Designing a nanobody against an HTH hxlR-type domain-containing protein

Target, an HTH hxlR-type domain-containing protein: MKEPKLHCPLTFAVKAISGKWKLFILSVLSNGDTKRYGEIKRDCENITEKMLTSQLRELENDDIINRKVYAEVPPKVEYSLTERGKKLCLIFDPLYEWGVDYIKDIKPDQAYLLNQKKSETS

Starting nanobody (the binder), numbered sequentially along the chain: QVQLVESGGGLVQAGGSLRLSCAVSGRTDNVRTIGWFRQAPGKEREFVAGIRWRGTTTYVADSAKGRFTISRDNAKNSVYLQMDSLKPEDTALYYCAAELSLFGDPYLEEDRVNYWGQGTQVTVSS

Predicted complex (target, then binder):
């Protein structure tokens, strides 16, 4: 199988955030809170445990999130953004504004995402 | 942590105007959206308007559309709600609200708000 050669910082950056659920996980952690696995799973509606575990490992390996294990019985495991992760979240602000224009111009059938009450998750 | 301080409320005649201000301070680099909610006596708190903290995208609730405008002044770290053509039904305690979520949009949901101001009273007499 052939993949594009990764020859520049931009392609590495895009690869690091490539993943079906990575943006959703970052969103859950973006308010600065520390979260447990179950909290992240609940907030990322419909993610499977297999997918969540693999996505969290990739983010940890890329130093975008911290995983902290507390020596308790049972063990407490918590996740939070690293400083690298926090910087990455700020980069998404202009991408959000780009996305608004994109939806309005190219995906008008998705415009409800900009002006409607979101589904409740509670 | 983020602090929100509202000002500009008061008593005004129907048809009049007020401008509310929300001064935003503290650790604002995580802030995604600032907005306004209001709560009239005996009613649930409702969304009024919102703006992306680092952007231009806004949303105004249907009840206020055409009458209220939300804006931001980056130099003053402040968000403004310009309220024109006020009606007695607009009488409420107005709260500034902040959402930090990466997916936050100008339409804030109350259960996603991370920080609230203390509120400023707007009273519209007939």
């Amino acid at each position: 199988m052939k993949e594009p050669k990764l020859h520049c910082p931009l392609t590495f950056a895009v690869k690091a955030i490539s993943g079906k659920w990575k943006l959703f996980i970052l969103s859950v952690l973006s308010n600065g809170d520390t979260k447990r696995y179950g909290e992240i799973k609940r907030d990322c509606e419909n993610i499977t445990e297999k997918m969540l575990t693999s996505q969290l490992r990739e983010l940890e390996n890329d130093d975008i999130i911290n995983r902290k294990v507390y020596a308790e019985v049972p063990p407490k495991v918590e996740y939070s953004l690293t400083e690298r992760g926090k910087k990455l979240c700020l980069i998404f602000d202009p991408l959000y504004e780009w996305g608004v224009d994109y939806i309005k111009d190219i995906k008008p059938d998705q415009a409800y995402l900009l002006n409607q009450k979101k589904s409740e998750t509670s | 942590q983020v602090q929100l301080v509202e000002s500009g409320g008061g008593l005004v005649q129907a048809g009049g105007s007020l401008r509310l201000s929300c001064a935003v301070s503290g650790r604002t680099d995580n802030v995604r959206t600032i907005g306004w909610f209001r709560q009239a006596p005996g009613k649930e708190r409702e969304f009024v308007a919102g703006i992306r903290w680092r952007g231009t995208t806004t949303y105004v609730a249907d009840s206020a559309k055409g009458r209220f405008t939300i804006s931001r002044d980056n130099a003053k770290n402040s968000v403004y709600l310009q309220m024109d053509s006020l009606k007695p039904e607009d009488t409420a305690l107005y709260y500034c609200a902040a959402e930090l979520s990466l997916f936050g949009d100008p339409y804030l949901e109350e259960d996603r708000v991370n920080y609230w101001g203390q509120g400023t009273q707007v009273t519209v007499s007939s």

All structures and binding outcomes here are computed predictions, untested by experiment.

Trial 1 made the substitutions D105L and Y107E in the binder's CDR3. D105 had rested against target Y96 and formed a salt bridge with K118, while Y107 lay against K117. The pair was predicted to strengthen binding and became the working design. L105 settled against target L114, N115 and Q116, and E107 hydrogen bonded to Q116 and took over the K118 salt bridge. Both residues plausibly fitted this stretch better, though their contributions could not be separated.

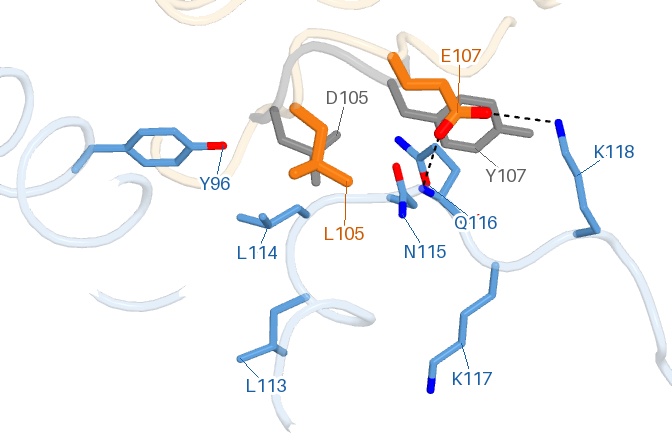
D105L and Y107E near target Y96 and L113 to K118, with old side chains gray, new ones orange and target residues blue. Throughout, dashed lines are the polar contacts of just the one model drawn; the discussion ignores those that don't recur across predictions.

Trial 2 paired D29L in CDR1, where aspartate touched target L90, with E107Y, replacing the glutamate that engaged Q116 and K118. Predicted binding weakened, so both were dropped. L29 still touched L90, but Y107 merely leaned on Q116, without the hydrogen bonds or salt bridge. Those missing polar contacts were the likeliest cause.

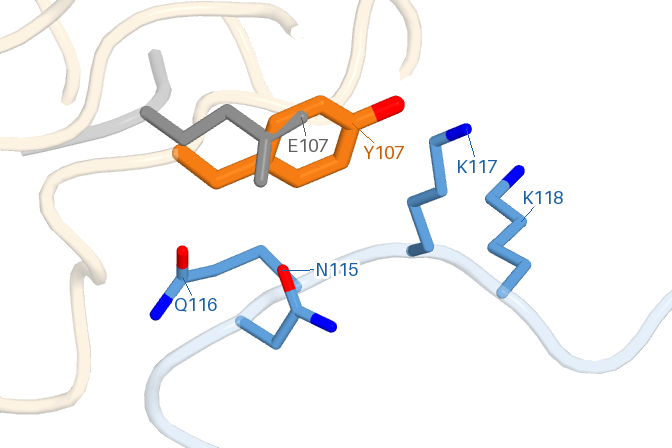
E107Y beside target N115 to K118.

Trial 3 combined L100N and L105D, replacing CDR3 leucines that met target N31 and L114 to Q116, respectively. Binding was predicted to weaken sharply, and no reliable complex emerged. Losing the nonpolar contact with target L114 may have contributed, although the starting design had docked with aspartate at 105.

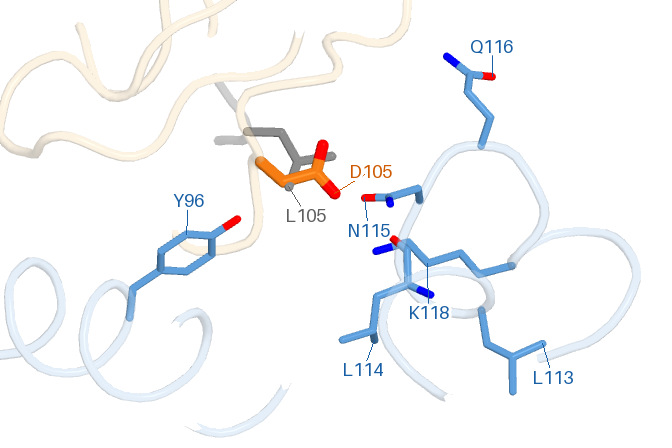
L105D among target Y96, L113 to Q116 and K118.

Trial 4 tested N30G in CDR1 and G104A in CDR3. The asparagine only grazed target S30 to G32, and the glycine made a backbone hydrogen bond to Y96. These substitutions were predicted to strengthen binding and were carried forward. G30 brushed target S30 and A104 kept the bond, while binder R32 regained a hydrogen bond to the target's C89 backbone and binder R52 gained a salt bridge with E97. The benefit was probably indirect, perhaps through loop shape.

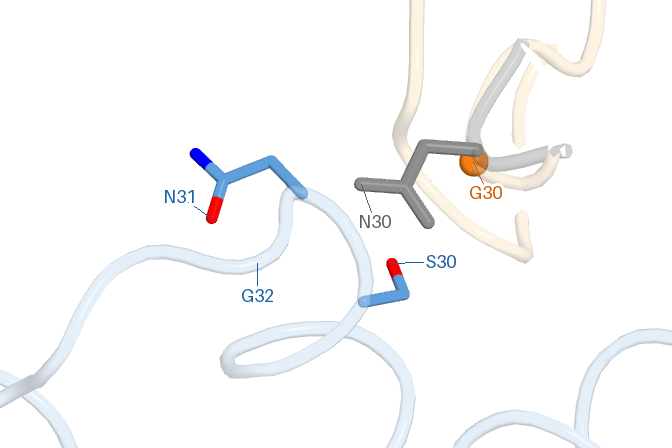
N30G next to target S30, N31 and G32.

In trial 5, D29S, L102I and P106S came together. D29 touched target L90, P106 skimmed Y96, and L102 nestled among L26, S27, C89 and F92, with a backbone hydrogen bond to S30. The prediction was much weaker binding, without a dependable docking arrangement. Isoleucine branches closer to the backbone than leucine and may have fitted that pocket poorly, but removing the proline could also have loosened CDR3.

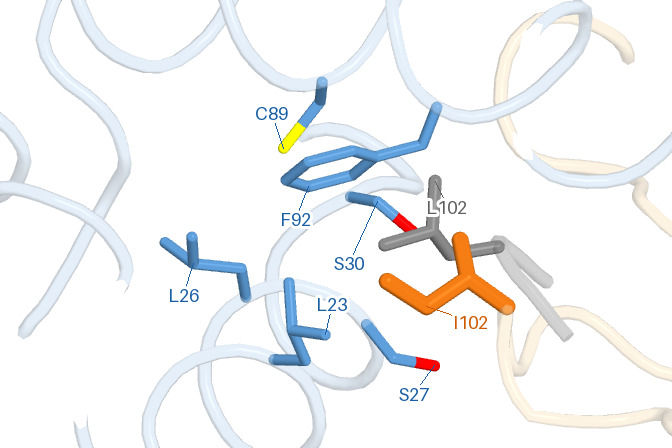
L102I among target L23, L26, S27, S30, C89 and F92.

Trial 6 made F103H, E107D and E109N in CDR3. F103 lay against target L23, F24 and S27, while both glutamates contacted Q116, E107 with hydrogen bonds. This set was predicted to weaken binding greatly and gave no trustworthy structure. Histidine is more polar than phenylalanine and likely suited the greasy patch less well, and the shorter residues may have struggled to reach Q116.

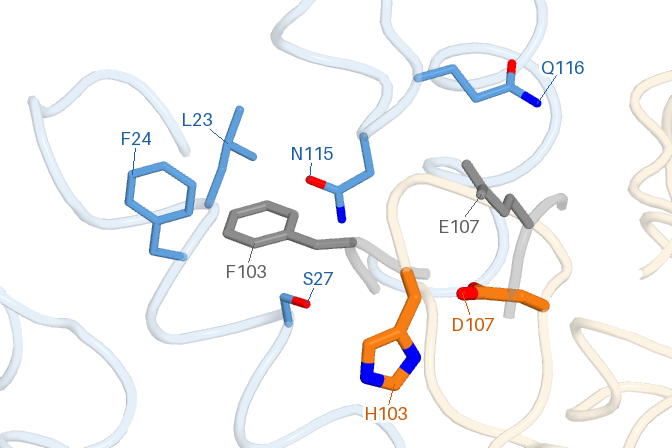
F103H and E107D with target L23, F24, S27, N115 and Q116.

Trial 7 introduced T57V and Y59E in CDR2 and L108V in CDR3. T57 hydrogen bonded to target E97 and touched V100, whereas Y59 and L108 just brushed N115 and Q116, respectively. Predicted binding fell steeply. V57 still touched target V100 but lost the bonds to E97, as did binder R52 its salt bridge there. E59 stayed marginal and V108 lost steady contact. Valine resembles threonine in shape but lacks the hydroxyl, which suggested that polar contacts with E97 mattered.

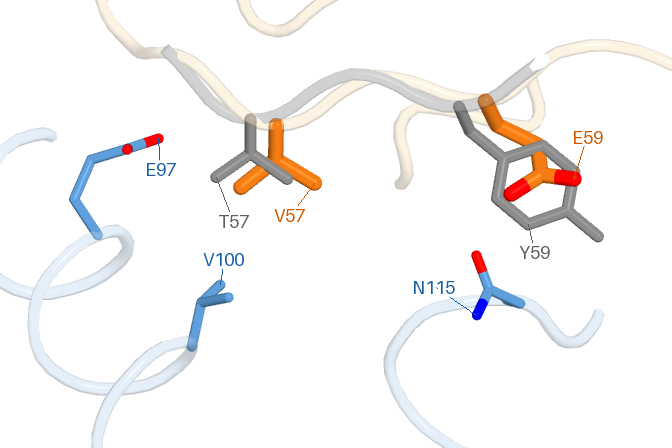
T57V and Y59E near target E97, V100 and N115.

Trial 8 tried L100N with S101R in CDR3. The leucine rested against target N31, and the serine lightly touched S27 and S30. Predicted binding was essentially unchanged, and the working design stayed as it was. N100 kept the contact and R101 remained peripheral. Binder F103 and N114 gained hydrogen bonds to target S27 and N31, but A104 lost its bond to Y96, so the effects may have cancelled. L100N was tolerated here, making L105D the stronger suspect in trial 3.

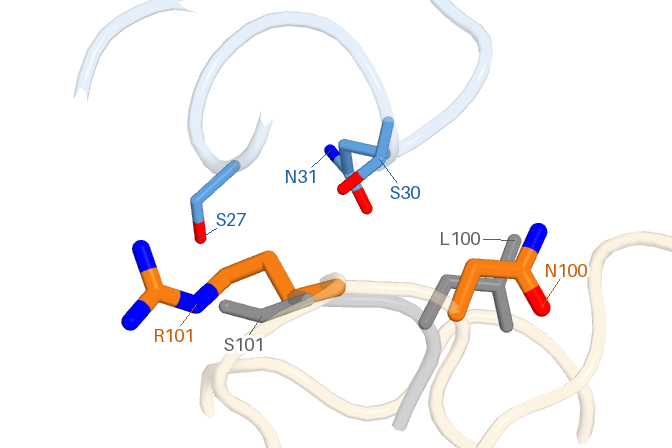
L100N and S101R beside target S27, S30 and N31.

Trial 9 brought in R32N, L102A and L105T. Binder R32 formed a salt bridge with target D93 and a hydrogen bond to the C89 backbone, L102 filled the pocket by L26 and F92, and L105 met L114 to Q116. A large loss of binding was predicted, with no credible placement of the binder. Removing a charge and shrinking two leucines probably undermined several anchors at once.

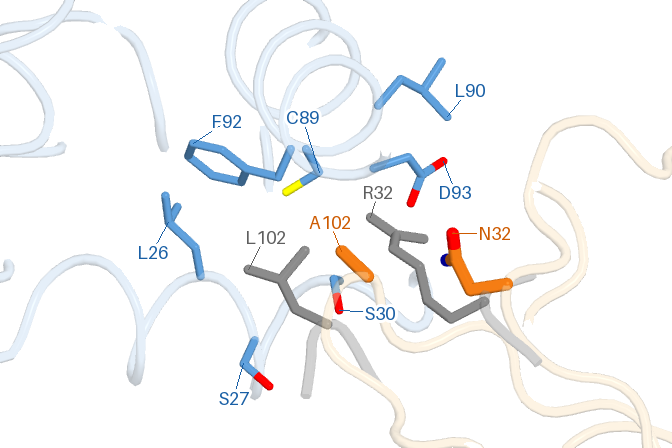
L102A and R32N with target L26, S27, S30, C89, L90, F92 and D93.

Trial 10 placed two tyrosines in CDR3, S101Y and R112Y. The old residues had only glancing contacts, S101 with target S27 and S30, and R112 with Q116. The pair was predicted to weaken binding severely, leaving the complex uncertain. Those sparse contacts did not explain the result, and bulk at 101 alone seemed insufficient, since arginine had fitted there.

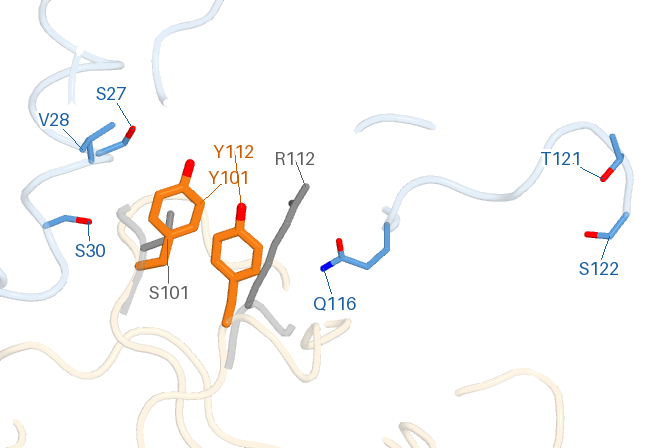
S101Y and R112Y with target S27, V28, S30, Q116, T121 and S122.

Trial 11 combined D29L with R52M and R54K in CDR2. D29 touched target L90, R52 bridged to D93 and E97 while lying against Y96, and R54 bridged to D93 beside L90. Modelled binding became far weaker, and no convincing complex formed. Methionine has no charge, and lysine offers fewer hydrogen-bonding directions than arginine, so the grip on the acidic patch probably suffered.

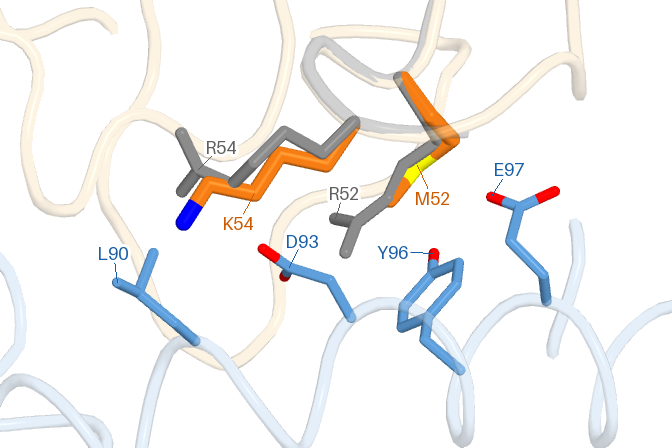
R52M and R54K, laid onto the earlier design's pose, near target L90, D93, Y96 and E97.

Trial 12 revisited L100N and S101R, this time with T33V in CDR1. T33 had no steady target contact, L100 met target N31, and S101 grazed S27 and S30. The trio was predicted to strengthen binding and became the working design. N100 hydrogen bonded to the target's N31 backbone, R101 lay against S27, and the gains at binder F103 and N114 returned without costing A104 its bond. Only T33V distinguished this from trial 8, so it evidently helped in this combination. As V33 also lacked steady target contact, it may have acted by supporting the binder's loops.

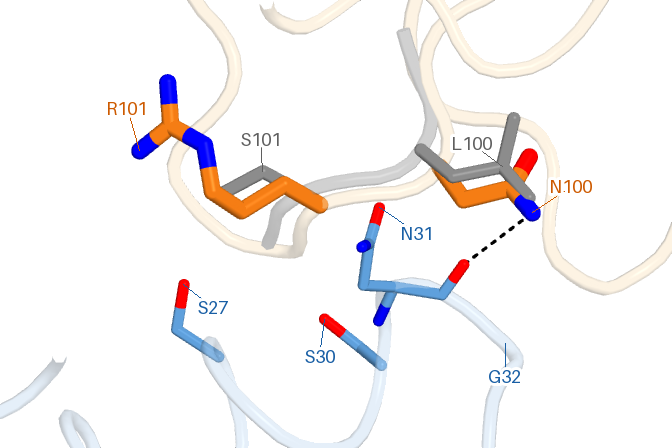
L100N and S101R with target S27, S30, N31 and G32.

Trial 13 made R52K, R54Y and R101S. The CDR2 arginines supplied salt bridges to target D93 and, for R52, E97, while R101 touched S27. Binding was predicted to weaken substantially. K52 and Y54 still touched target Y96 and D93, respectively, but without salt bridges, and S101 made only faint contacts. Binder T56 and T57 also lost their backbone bonds to E97. Keeping a positive charge at 52 was apparently not enough to preserve this network.

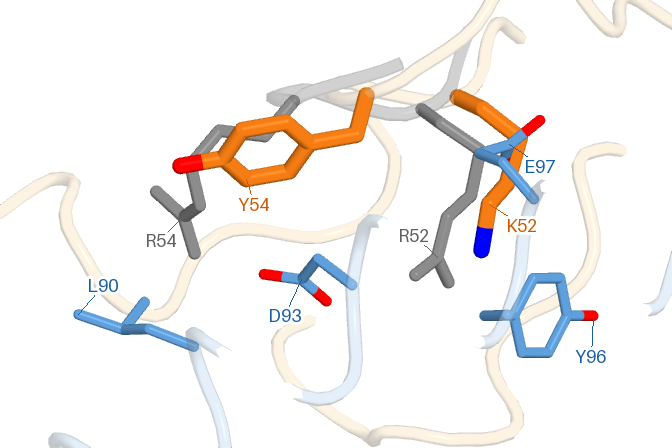
R54Y and R52K beside target L90, D93, Y96 and E97.

Trial 14 paired T56E, at a CDR2 residue whose backbone bonded to target E97, with F103S, at the ring covering L23, F24 and S27. The prediction was weaker binding. E56 kept the backbone bond, and S103 added a hydrogen bond to target S27 but left L23 and F24. That bond probably could not repay the lost hydrophobic contact, though a new negative charge near E97 may also have hurt.

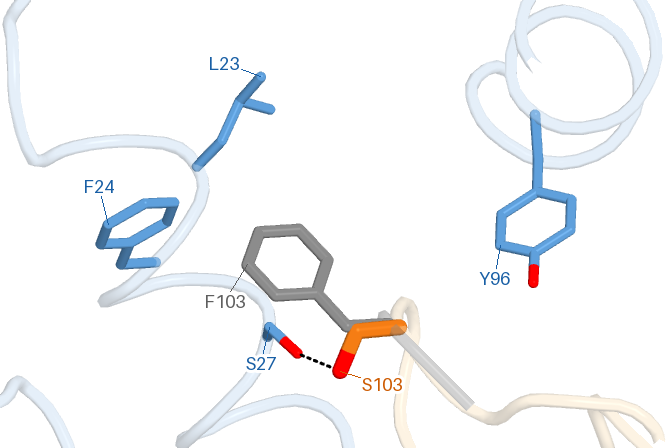
F103S near target L23, F24, S27 and Y96.

Trial 15 tested D29E, R54Y and A104R. D29 and R54 both touched target L90, R54 also bridged to D93, and A104 bonded to Y96 through its backbone. These were predicted to weaken binding considerably. E29 kept its contact, but Y54 made no salt bridge, R104 lost the Y96 bond, and binder R52 lost its bridge to D93. New contacts from binder R101 to target S27 and V28 apparently could not compensate.

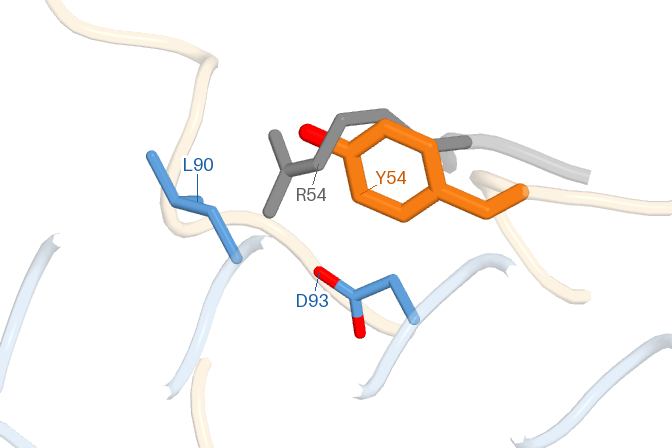
R54Y next to target L90 and D93.

In trial 16, R52E replaced the arginine spanning target D93 and E97, and F103V replaced the ring against L23 and F24. Predicted binding dropped heavily, with no reliable docking. Glutamate would be expected to repel both acidic residues, while valine would cover less of the hydrophobic patch.

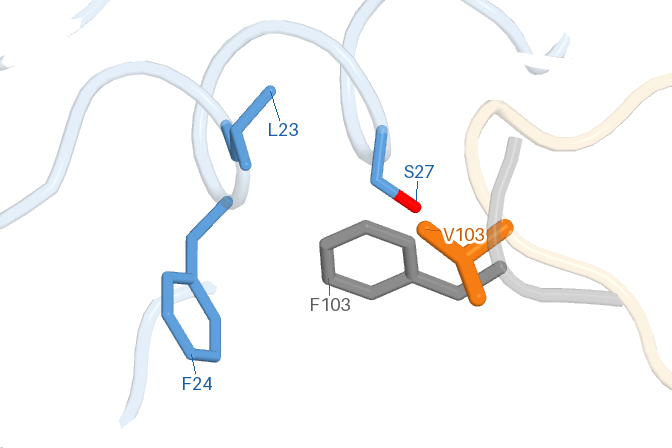
F103V, laid onto the earlier design's pose, with target L23, F24 and S27.

Trial 17 combined R54M and E109A. R54 touched target L90 and bridged to D93, and E109 rested against Q116. Much weaker binding was predicted. M54 touched D93 without a salt bridge, A109 hardly reached Q116, and binder T56 and T57 lost their backbone bonds to E97. As with tyrosine, an uncharged residue at 54 seemed a poor partner for D93, although E109A may have shared the blame.

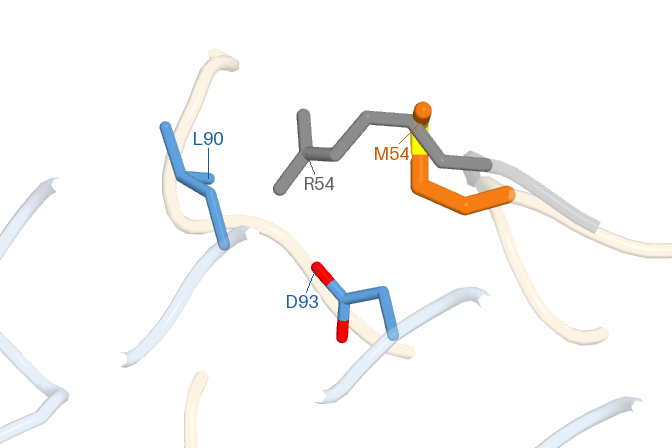
R54M beside target L90 and D93.

Trial 18 made N100P and E109D. N100 hydrogen bonded to the target's N31 backbone, and E109 lay against Q116. The pair was predicted to weaken binding and was not kept. P100 touched N31 without the bond, and D109 only grazed Q116. Binder R101, F103 and N114 also lost interactions with target S27 and N31, suggesting that proline, which is rigid and cannot donate a hydrogen bond, had disturbed this part of CDR3.

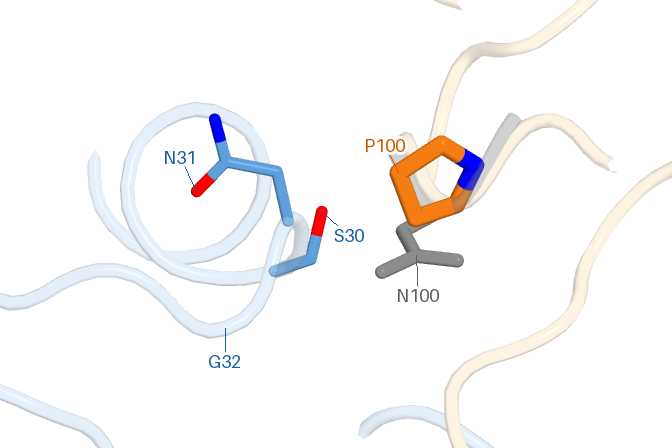
N100P near target S30, N31 and G32.

The best design overall came from trial 12, carrying N30G, T33V, L100N, S101R, G104A, D105L and Y107E. It was predicted to bind far more strongly than the starting nanobody, with moderate confidence in the modelled interface.

Final nanobody: QVQLVESGGGLVQAGGSLRLSCAVSGRTDGVRVIGWFRQAPGKEREFVAGIRWRGTTTYVADSAKGRFTISRDNAKNSVYLQMDSLKPEDTALYYCAAENRLFALPELEEDRVNYWGQGTQVTVSS

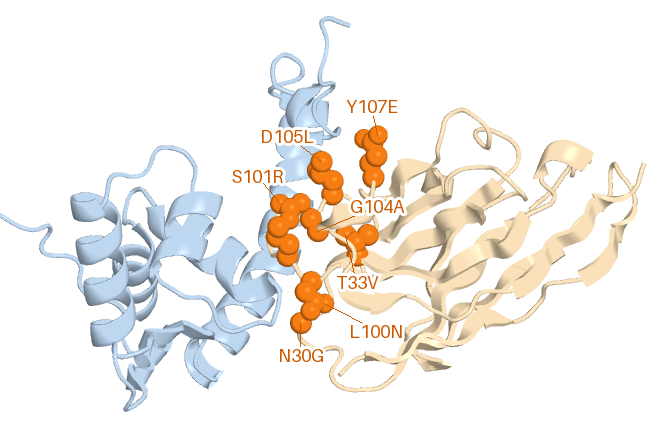
The final complex, with the target pale blue, the binder pale orange and side chains that differ from the start as orange spheres.

For this target, the predictions favored hydrophobic CDR3 anchors beside a positively charged patch. Binder L102 occupied the pocket formed by target L26, S27, C89 and F92, and F103 covered L23 and F24. Binder arginines at 32, 52 and 54 met target D93, with R52 also reaching E97, where the binder's T57 hydroxyl and T56 backbone added hydrogen bonds. Along target L114 to Q116, the preferred binder residues were leucine at 105 and glutamate at 107 and 109. Asparagine at 100 and arginine at 101 suited target N31 and S27, and helped when accompanied by valine at 33. Glycine at 30 and alanine at 104 were favored as a pair.

The predictions argued against shrinking, reshaping or adding polarity to the anchors at binder 102 and 103, replacing the arginines facing target D93 and E97 even with lysine, removing the hydroxyl at 57, or putting proline at 100. Because substitutions were made in groups, these preferences were firmer for whole patches than for any single position.